The target was the sulfur carrier protein CysO from Chloroflexota.

Target sequence: MAKVRLAPVLRSFAGGSKIVNAQGDTLGALLTNLYQSYPSLKEQIQPEQELSRFVNVYVDDQDVRYLQGLETPVSESATVTLLPAMAGGR

Starting minibinder sequence: SIKDDLIAILESFLGQFNFSEDDIRRLAERFGNHLDSFISEVIKNGLDLKQIKELARKILNRVVEEVGGVSIDEDDIDDFAVFLAHWLLARLRQ

Here is the predicted structure of the unmutated complex.
Amino acid sequence: MAKVRLAPVLRSFAGGSKIVNAQGDTLGALLTNLYQSYPSLKEQIQPEQELSRFVNVYVDDQDVRYLQGLETPVSESATVTLLPAMAGGR
Amino acid sequence: SIKDDLIAILESFLGQFNFSEDDIRRLAERFGNHLDSFISEVIKNGLDLKQIKELARKILNRVVEEVGGVSIDEDDIDDFAVFLAHWLLARLRQ
């Protein structure tokens, strides 16, 4: 299972967990598996078919928008990180 | 400016925690003191994503130590550093 790290603002949607496990060969499959355990995360990360523009997703520190998006391969040793888009700050 | 944007990014990150406004201000001020050197090193040495992440992580850890009485989990610091590294590289390509 890959590790999914959640930014603080997302943790309340996963029972307060900072790190959770999920299974999937691609980011899309992994996220679908994640939403089975934490349905509230789907509305934050992927309310429609595409990733929310308000969430950044990294696979081993690589921004998936510069990879294959939801088709980005995810190994069992990978860490997937979910962060809010912070550049729209004050 | 790149500095103003980096400070805003840090403030947005810190807003995810239960810091007082005074602690956020102190952290942002100390972070700002490192930014000229940080940006210069990235540009002069042509740092890649991993190097920028590590430098940002070290700077934020030092800032936390300098302010005192505050703490941020190491994994949260790493996440900030990842976001900041991607942002800075994208900004410098413009």

All structures and binding outcomes described here were computed, not measured.

## Lys53Ala

The binder carrying Lys53Ala was predicted to bind far more weakly than the starting design, which served as the first template. Lys53, in helix 3, had rested against target Asp61 and formed a salt bridge with it. Alanine offered neither the reach nor the charge to do this, which probably explains why the variant could not be placed reliably on the target. Lys53 was kept.

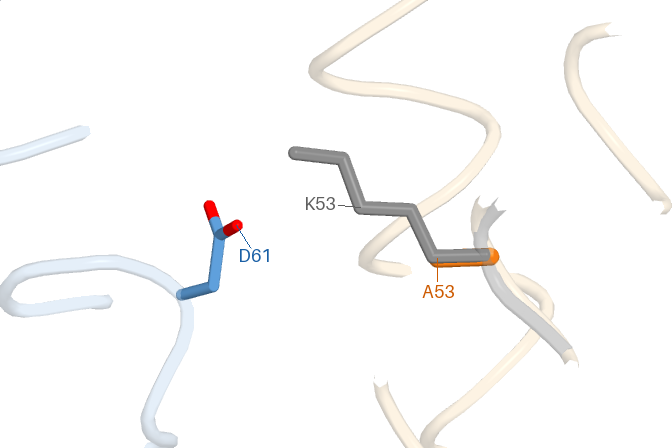
Lys53Ala is overlaid on the template's pose, with the old side chain in gray, the new one in orange and target Asp61 in blue. Throughout, dashed lines are the polar contacts of just the one model drawn; the text goes by what most predictions agree on, which may be fewer bonds.

## Phe83Val

In the modelled complex, the Phe83Val variant bound less favorably than the template. The ring of Phe83, in helix 4, had lain against target Asn56 and Met86, whereas the valine variant had no well-defined binding mode. A short, branched side chain probably filled too little of that space, and the substitution was dropped.

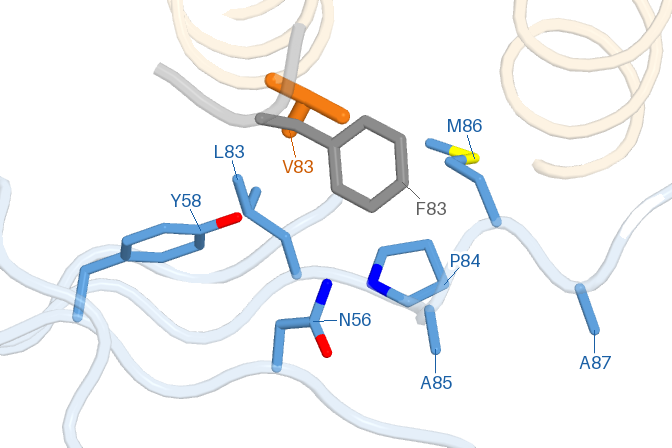
Phe83Val is shown among target residues including Asn56, Tyr58, Leu83 and Met86.

## Lys58Asn

Incorporating Lys58Asn left the predicted affinity about the same. Neither side chain at this helix 3 position made lasting contact with the target. Elsewhere, binder Asp79 lost its packing against target Thr81 at no evident cost. The template stayed as it was.

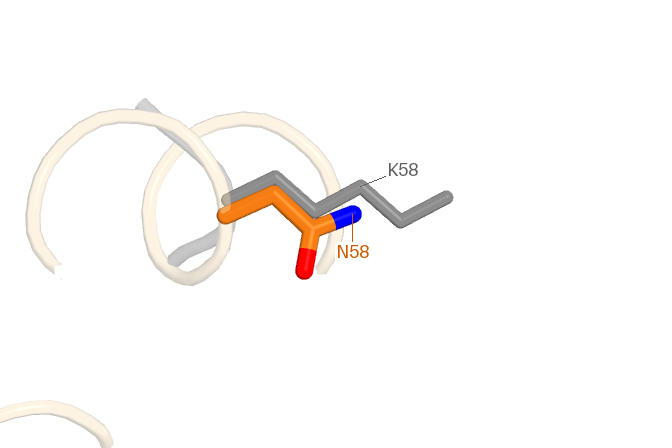
Lys58Asn is shown with no target residue near enough to draw.

## Asp76Tyr

On this prediction, Asp76Tyr made binding much weaker. Asp76, in helix 4, had formed a salt bridge with target Arg11, and with tyrosine the binder's placement became uncertain. The lost charge, the added bulk or both could have been responsible. Asp76 was retained.

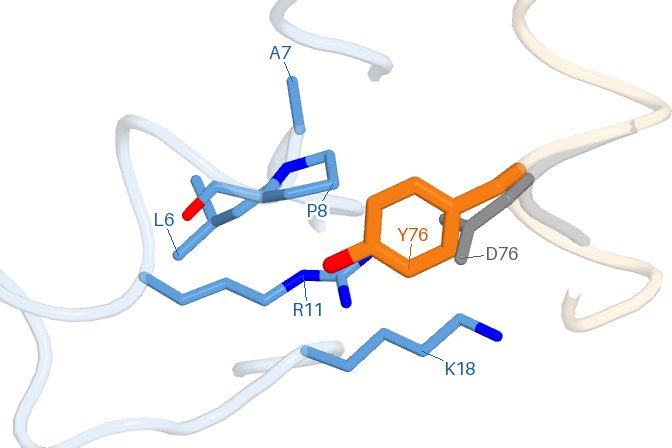
Asp76Tyr is overlaid on the template's pose near target Pro8, Arg11 and Lys18.

## Asp73Glu

Applied to the template, Asp73Glu was roughly neutral for computed binding. Both acids formed a salt bridge from this binder loop to target Lys18, so the loop and the flexible lysine apparently accommodated the extra methylene group. The substitution was not carried forward.

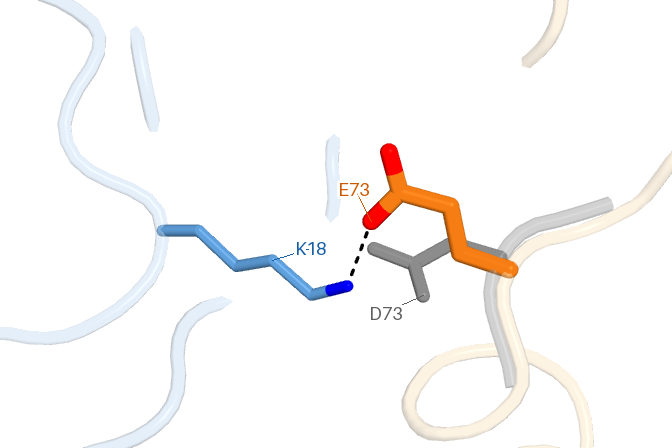
Asp73Glu is shown beside target Lys18.

## His86Asn

The binder carrying His86Asn outperformed the template in predicted binding. His86, in helix 4, had touched target Tyr58, Gln62 and Asp63 and made a hydrogen bond to the backbone of Asp61. Asparagine gave up the Gln62 contact but bonded to the backbones of both Asp61 and Asp63, suggesting that its compact amide suited this target loop better than the ring.

Other contacts shifted too. Binder Leu49 met target Gln62, and binder Phe83 exchanged target Asn56 for Leu83. Binder Asp75 lost its salt bridge to target Lys18, and binder Asp79 its contact with target Thr81. This variant became the template.

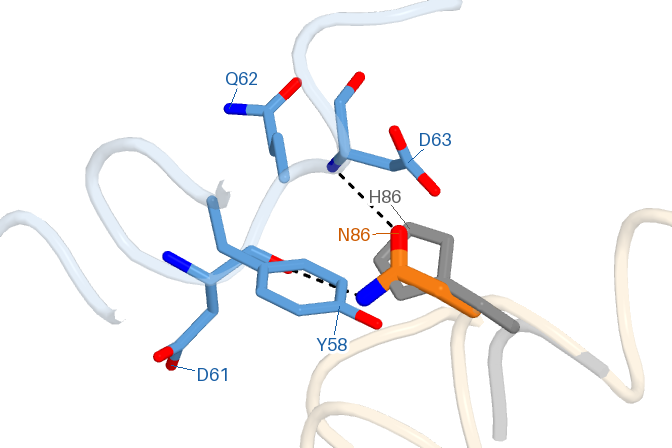
His86Asn is shown with target Tyr58, Asp61, Gln62 and Asp63.

## Ala8Ser

In the modelled complex, the Ala8Ser variant bound about as favorably as the template. Ala8, in helix 1, had only grazed target Ala87. Serine sat more firmly against it, and binder Ser12 gained a hydrogen bond to the same residue's backbone. These small additions brought no clear benefit, and alanine stayed.

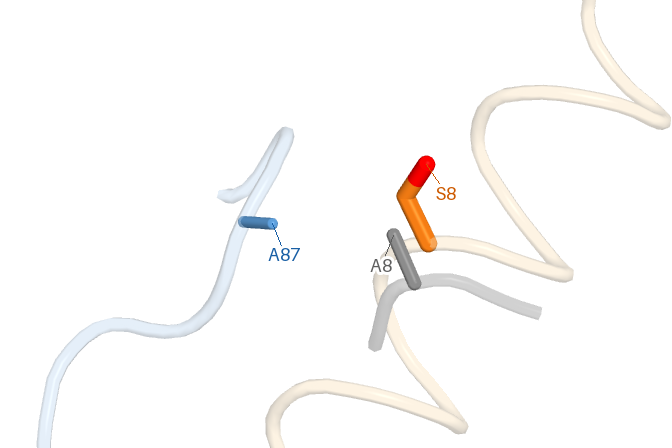
Ala8Ser is shown next to target Ala87.

## Asp78Ala

Incorporating Asp78Ala did not appreciably alter the predicted affinity. Asp78, in helix 4, had formed a salt bridge with target Arg5 while lying close to the negative charge of target Asp61. Alanine removed both the attraction and the repulsion, which may have cancelled out. Binder Lys53 also stopped packing against Asp61, although their salt bridge remained. The template was unchanged.

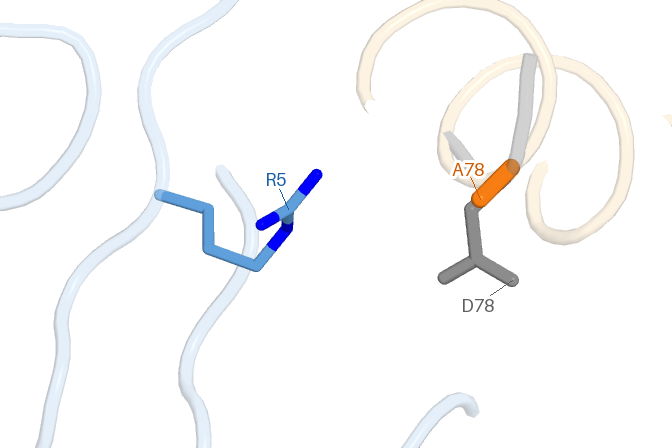
Asp78Ala is shown with target Arg5.

## Asn86Met

Asn86Met was predicted to make binding far weaker, and the variant yielded no dependable arrangement of the complex. A methionine side chain could not reproduce the hydrogen bonds from Asn86 to the backbone of target Asp61 and Asp63. Histidine had supplied one of these, so the position appeared to need a polar group able to engage the target's main chain. Asn86 was kept.

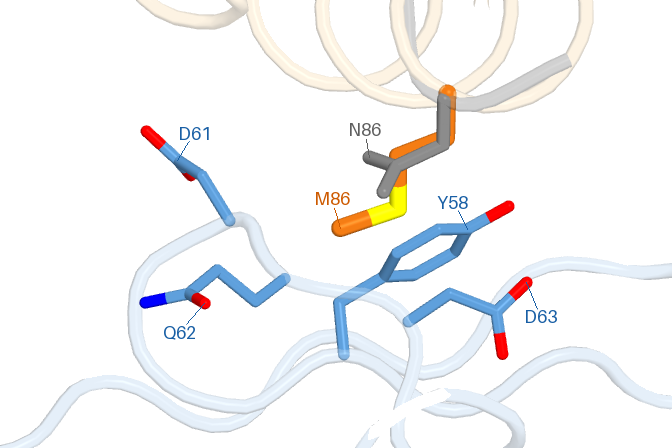
Asn86Met is overlaid on the template's pose beside target Tyr58, Asp61, Gln62 and Asp63.

## Val82Arg

Applied to the template, Val82Arg disfavored binding in the model. Val82, in helix 4, had nestled against target Tyr58 and Asp61. Arginine preserved those contacts and added a salt bridge to Asp61 and a hydrogen bond to the backbone of target Asp60, but it also brought a positive charge near target Arg5.

Farther away, binder Ser12 gained contacts with target Ala87, binder Gln16 left target Pro8, and binder Phe83 shifted from target Leu83 to Asn56. Charge repulsion and the cost of confining a long side chain may have outweighed the new bonds. Valine remained.

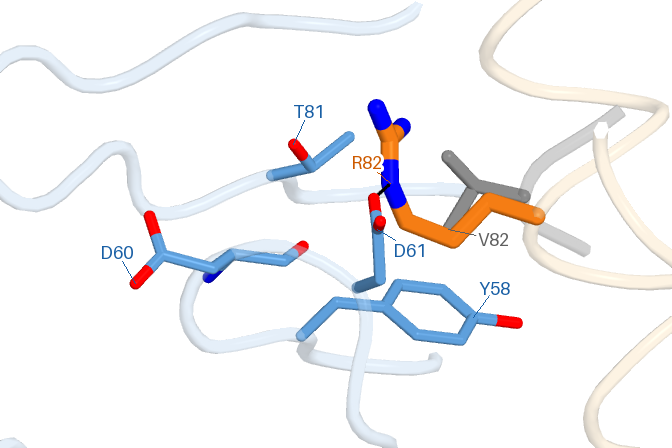
Val82Arg is shown among target Tyr58, Asp60, Asp61 and Thr81.

## Phe83Tyr

The binder carrying Phe83Tyr far outperformed the template in predicted binding. Phe83 had contacted target Leu83, Ala85, Met86 and Gly89, where the last strand runs into the C-terminal tail. Tyrosine held on to Leu83 and Met86 and added a hydrogen bond to the Met86 backbone. Since the two side chains differ only by a hydroxyl, that bond was the likely source of the gain, perhaps by steadying the tail against the ring. This variant, which also contained Asn86, became the template.

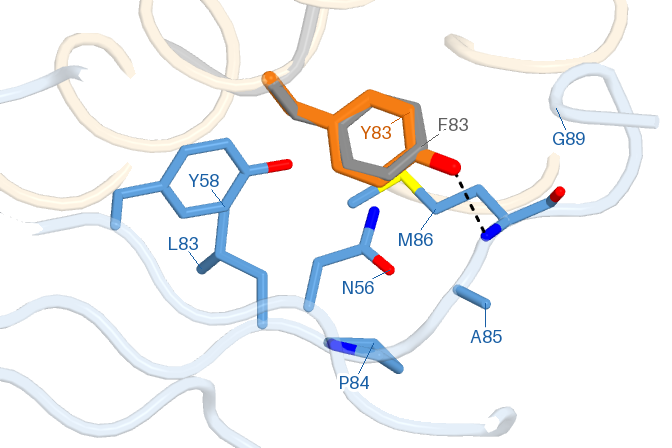
Phe83Tyr is shown with target residues including Leu83, Ala85, Met86 and Gly89.

## Trp87Ser

In the modelled complex, the Trp87Ser variant bound much less favorably than the template. Trp87, in helix 4, had lain against target Gly88 and Gly89 and hydrogen-bonded to the Gly88 backbone, while serine made no persistent contact. Glycines leave their backbone accessible to a broad, flat ring, and serine was presumably too small to provide such a surface. Trp87 was retained.

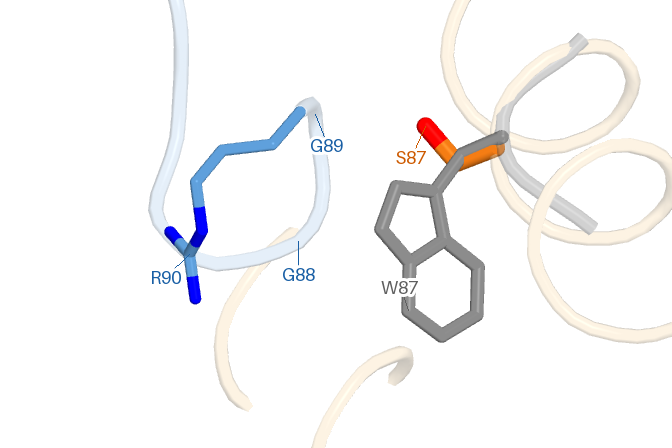
Trp87Ser is shown beside target Gly88, Gly89 and Arg90.

## Ile9Thr

Incorporating Ile9Thr sharply reduced the predicted affinity. In the template, Ile9 of helix 1 had touched target Gly88. Threonine hydrogen-bonded to that residue's backbone and contacted target Met86, which binder Phe80 now reached as well. These contacts did not explain the loss, though a smaller, more polar residue may have weakened the binder's hydrophobic packing. Isoleucine stayed.

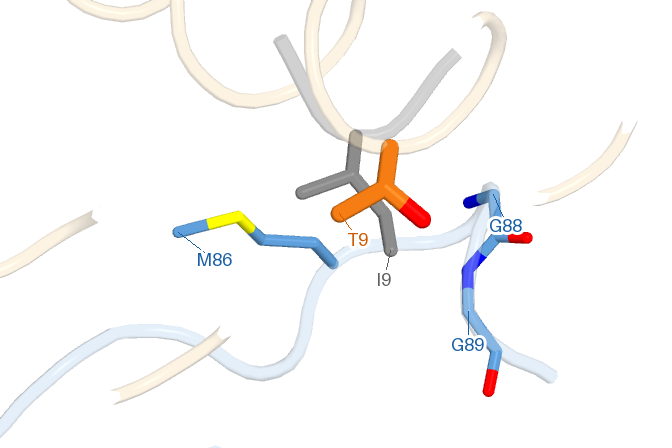
Ile9Thr is shown with target Met86, Gly88 and Gly89.

## Phe17Leu

On this prediction, Phe17Leu made binding weaker. Both residues reached target Pro8 from the loop after helix 1, but with leucine the neighboring binder Gln16 lost its own contact with that proline. Aromatic rings stack well against proline, so phenylalanine may have held this patch together more effectively. The substitution was set aside.

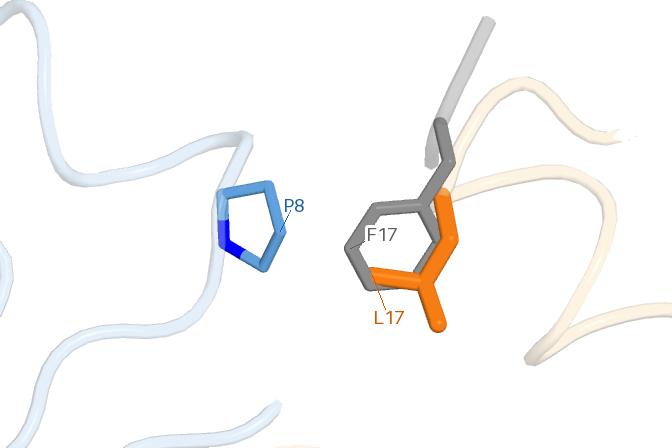
Phe17Leu is shown next to target Pro8.

## Arg62Lys

Applied to the template, Arg62Lys was essentially neutral for predicted binding. The exchange preserved a positive charge at a helix 3 position where neither residue consistently touched the target. The template kept its arginine.

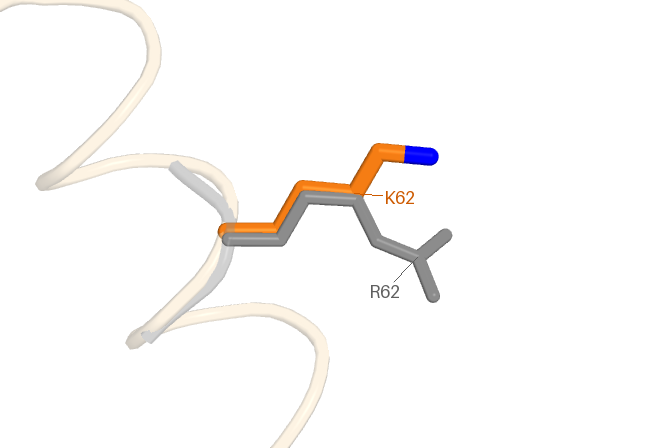
Arg62Lys is shown with no target residue within drawing distance.

## Tyr83Val

The binder carrying Tyr83Val fell far short of the template in computed binding. Valine still touched target Leu83 and Met86 and also reached Tyr58, but the hydrogen bond to the Met86 backbone was gone, and binder Ile9 lost contact with target Gly88. Valine had now trailed both aromatic residues here, suggesting that the ring and the hydroxyl each contributed. Tyr83 was kept.

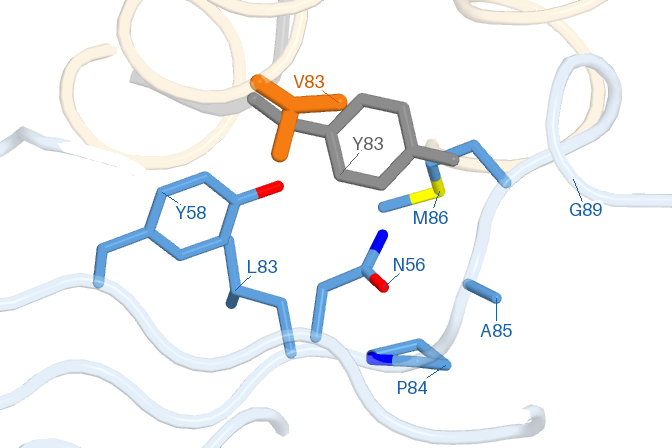
Tyr83Val is shown among target residues including Tyr58, Leu83 and Met86.

## Asp75Thr

In the modelled complex, the Asp75Thr variant bound about as favorably as the template. Asp75, early in helix 4, had engaged target Arg5 through packing, a salt bridge and a hydrogen bond from its own backbone. Threonine only brushed target Arg5 and Lys18, but binder Asp78 picked up packing and a salt bridge with Arg5, which may have compensated. Threonine was not adopted.

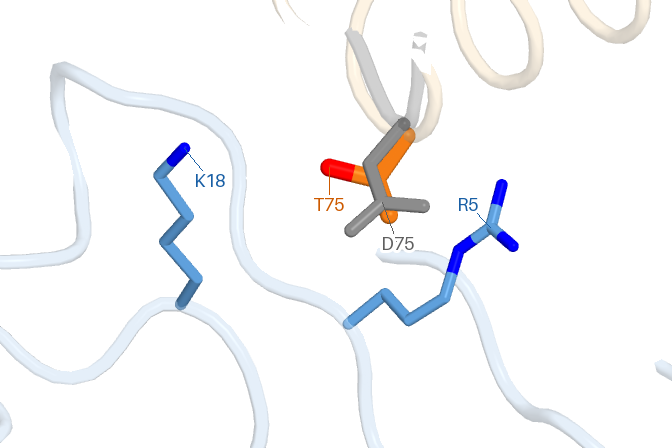
Asp75Thr is shown with target Arg5 and Lys18.

## Asp75Gly

Incorporating Asp75Gly boosted the predicted affinity. Glycine gave up the packing and salt bridge with target Arg5 but, unlike threonine, preserved the backbone hydrogen bond to it. No new contact accounted for the gain. One possibility was that the main chain provided the useful interaction, while the carboxylate crowded an already acidic stretch of the binder. Gly75 joined Tyr83 and Asn86 in the template.

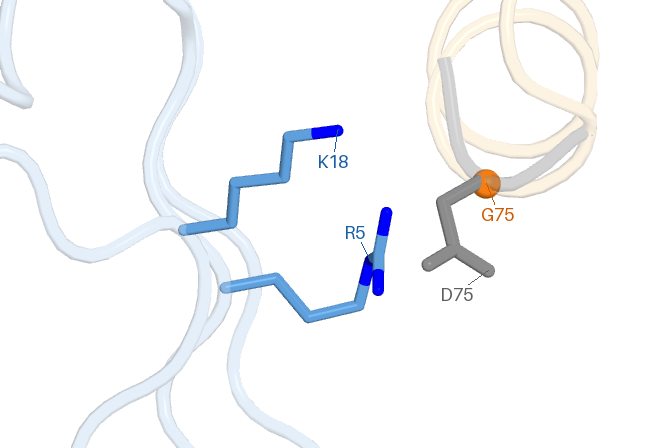
Asp75Gly is shown with target Arg5 and Lys18.

## Asn86His

On this prediction, Asn86His, a return to the starting residue, made binding weaker. Histidine regained the contact with target Gln62 but lost the hydrogen bond to the backbone of target Asp63. Binder Asp79 recovered target Thr81, binder Trp87 bonded to the backbone of target Gly88, and binder Asp78 no longer lay close to target Asp61. Binder Asp5 and Leu49, however, lost touch with target Gly88 and Gln62, respectively.

Asparagine had thus been preferred over histidine in two backgrounds, consistent with a role for the Asp63 bond, and it was retained.

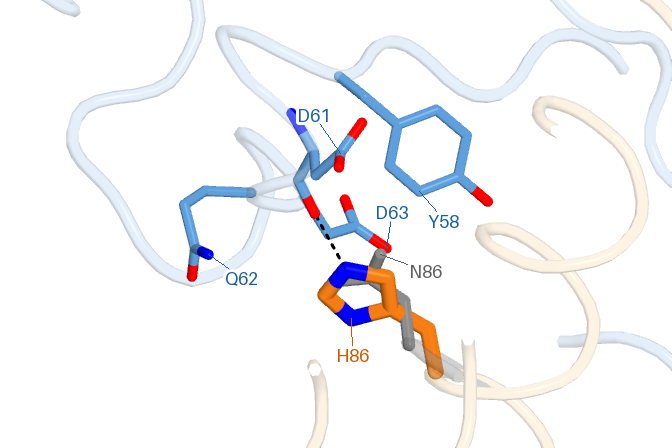
Asn86His is shown with target Tyr58, Asp61, Gln62 and Asp63.

## The best design and what the predictions favored

The best design combined Asp75Gly, Phe83Tyr and His86Asn, all in helix 4. It was predicted to bind far better than the starting design, and its interface was modelled with confidence.

Final sequence: SIKDDLIAILESFLGQFNFSEDDIRRLAERFGNHLDSFISEVIKNGLDLKQIKELARKILNRVVEEVGGVSIDEGDIDDFAVYLANWLLARLRQ

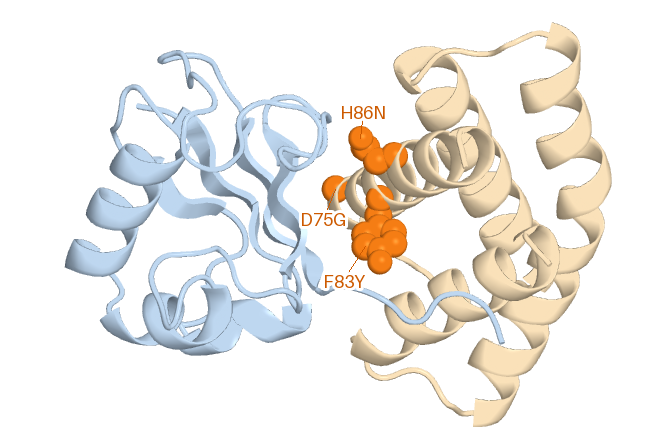
The whole final complex is shown with the target in pale blue, the binder in pale orange and the substitutions Asp75Gly, Phe83Tyr and His86Asn as orange spheres.

The predictions favored a binder that combined close packing with hydrogen bonds to the CysO backbone. At binder position 83, tyrosine did best, laying a ring against target Leu83 and Met86 while bonding to the Met86 backbone. At position 86, asparagine did best, engaging the backbone of both target Asp61 and Asp63. Nonpolar binder residues supported these anchors: Val82 against target Tyr58, Phe17 against target Pro8, and Ile9 along the target's tail, near the untested Phe13. The large ring of binder Trp87 was also strongly preferred to serine, although it was not among the steady contacts of the final model.

The charges that appeared to matter most were binder Lys53, opposite target Asp61, and binder Asp76, opposite target Arg11. Binder Asp79 paired with target Arg5 but was never varied, and at position 75 a glycine reaching Arg5 through its backbone was favored over another acid. The substitutions tried at binder positions 8, 58, 62, 73 and 78 made little difference.

The predictions argued against removing the charges at 53 or 76, shrinking the aromatic residues at 17, 83 or 87, and putting a nonpolar side chain at 86. They also disfavored threonine at 9 and arginine at 82, where new polar contacts did not make up for replacing a hydrophobic residue.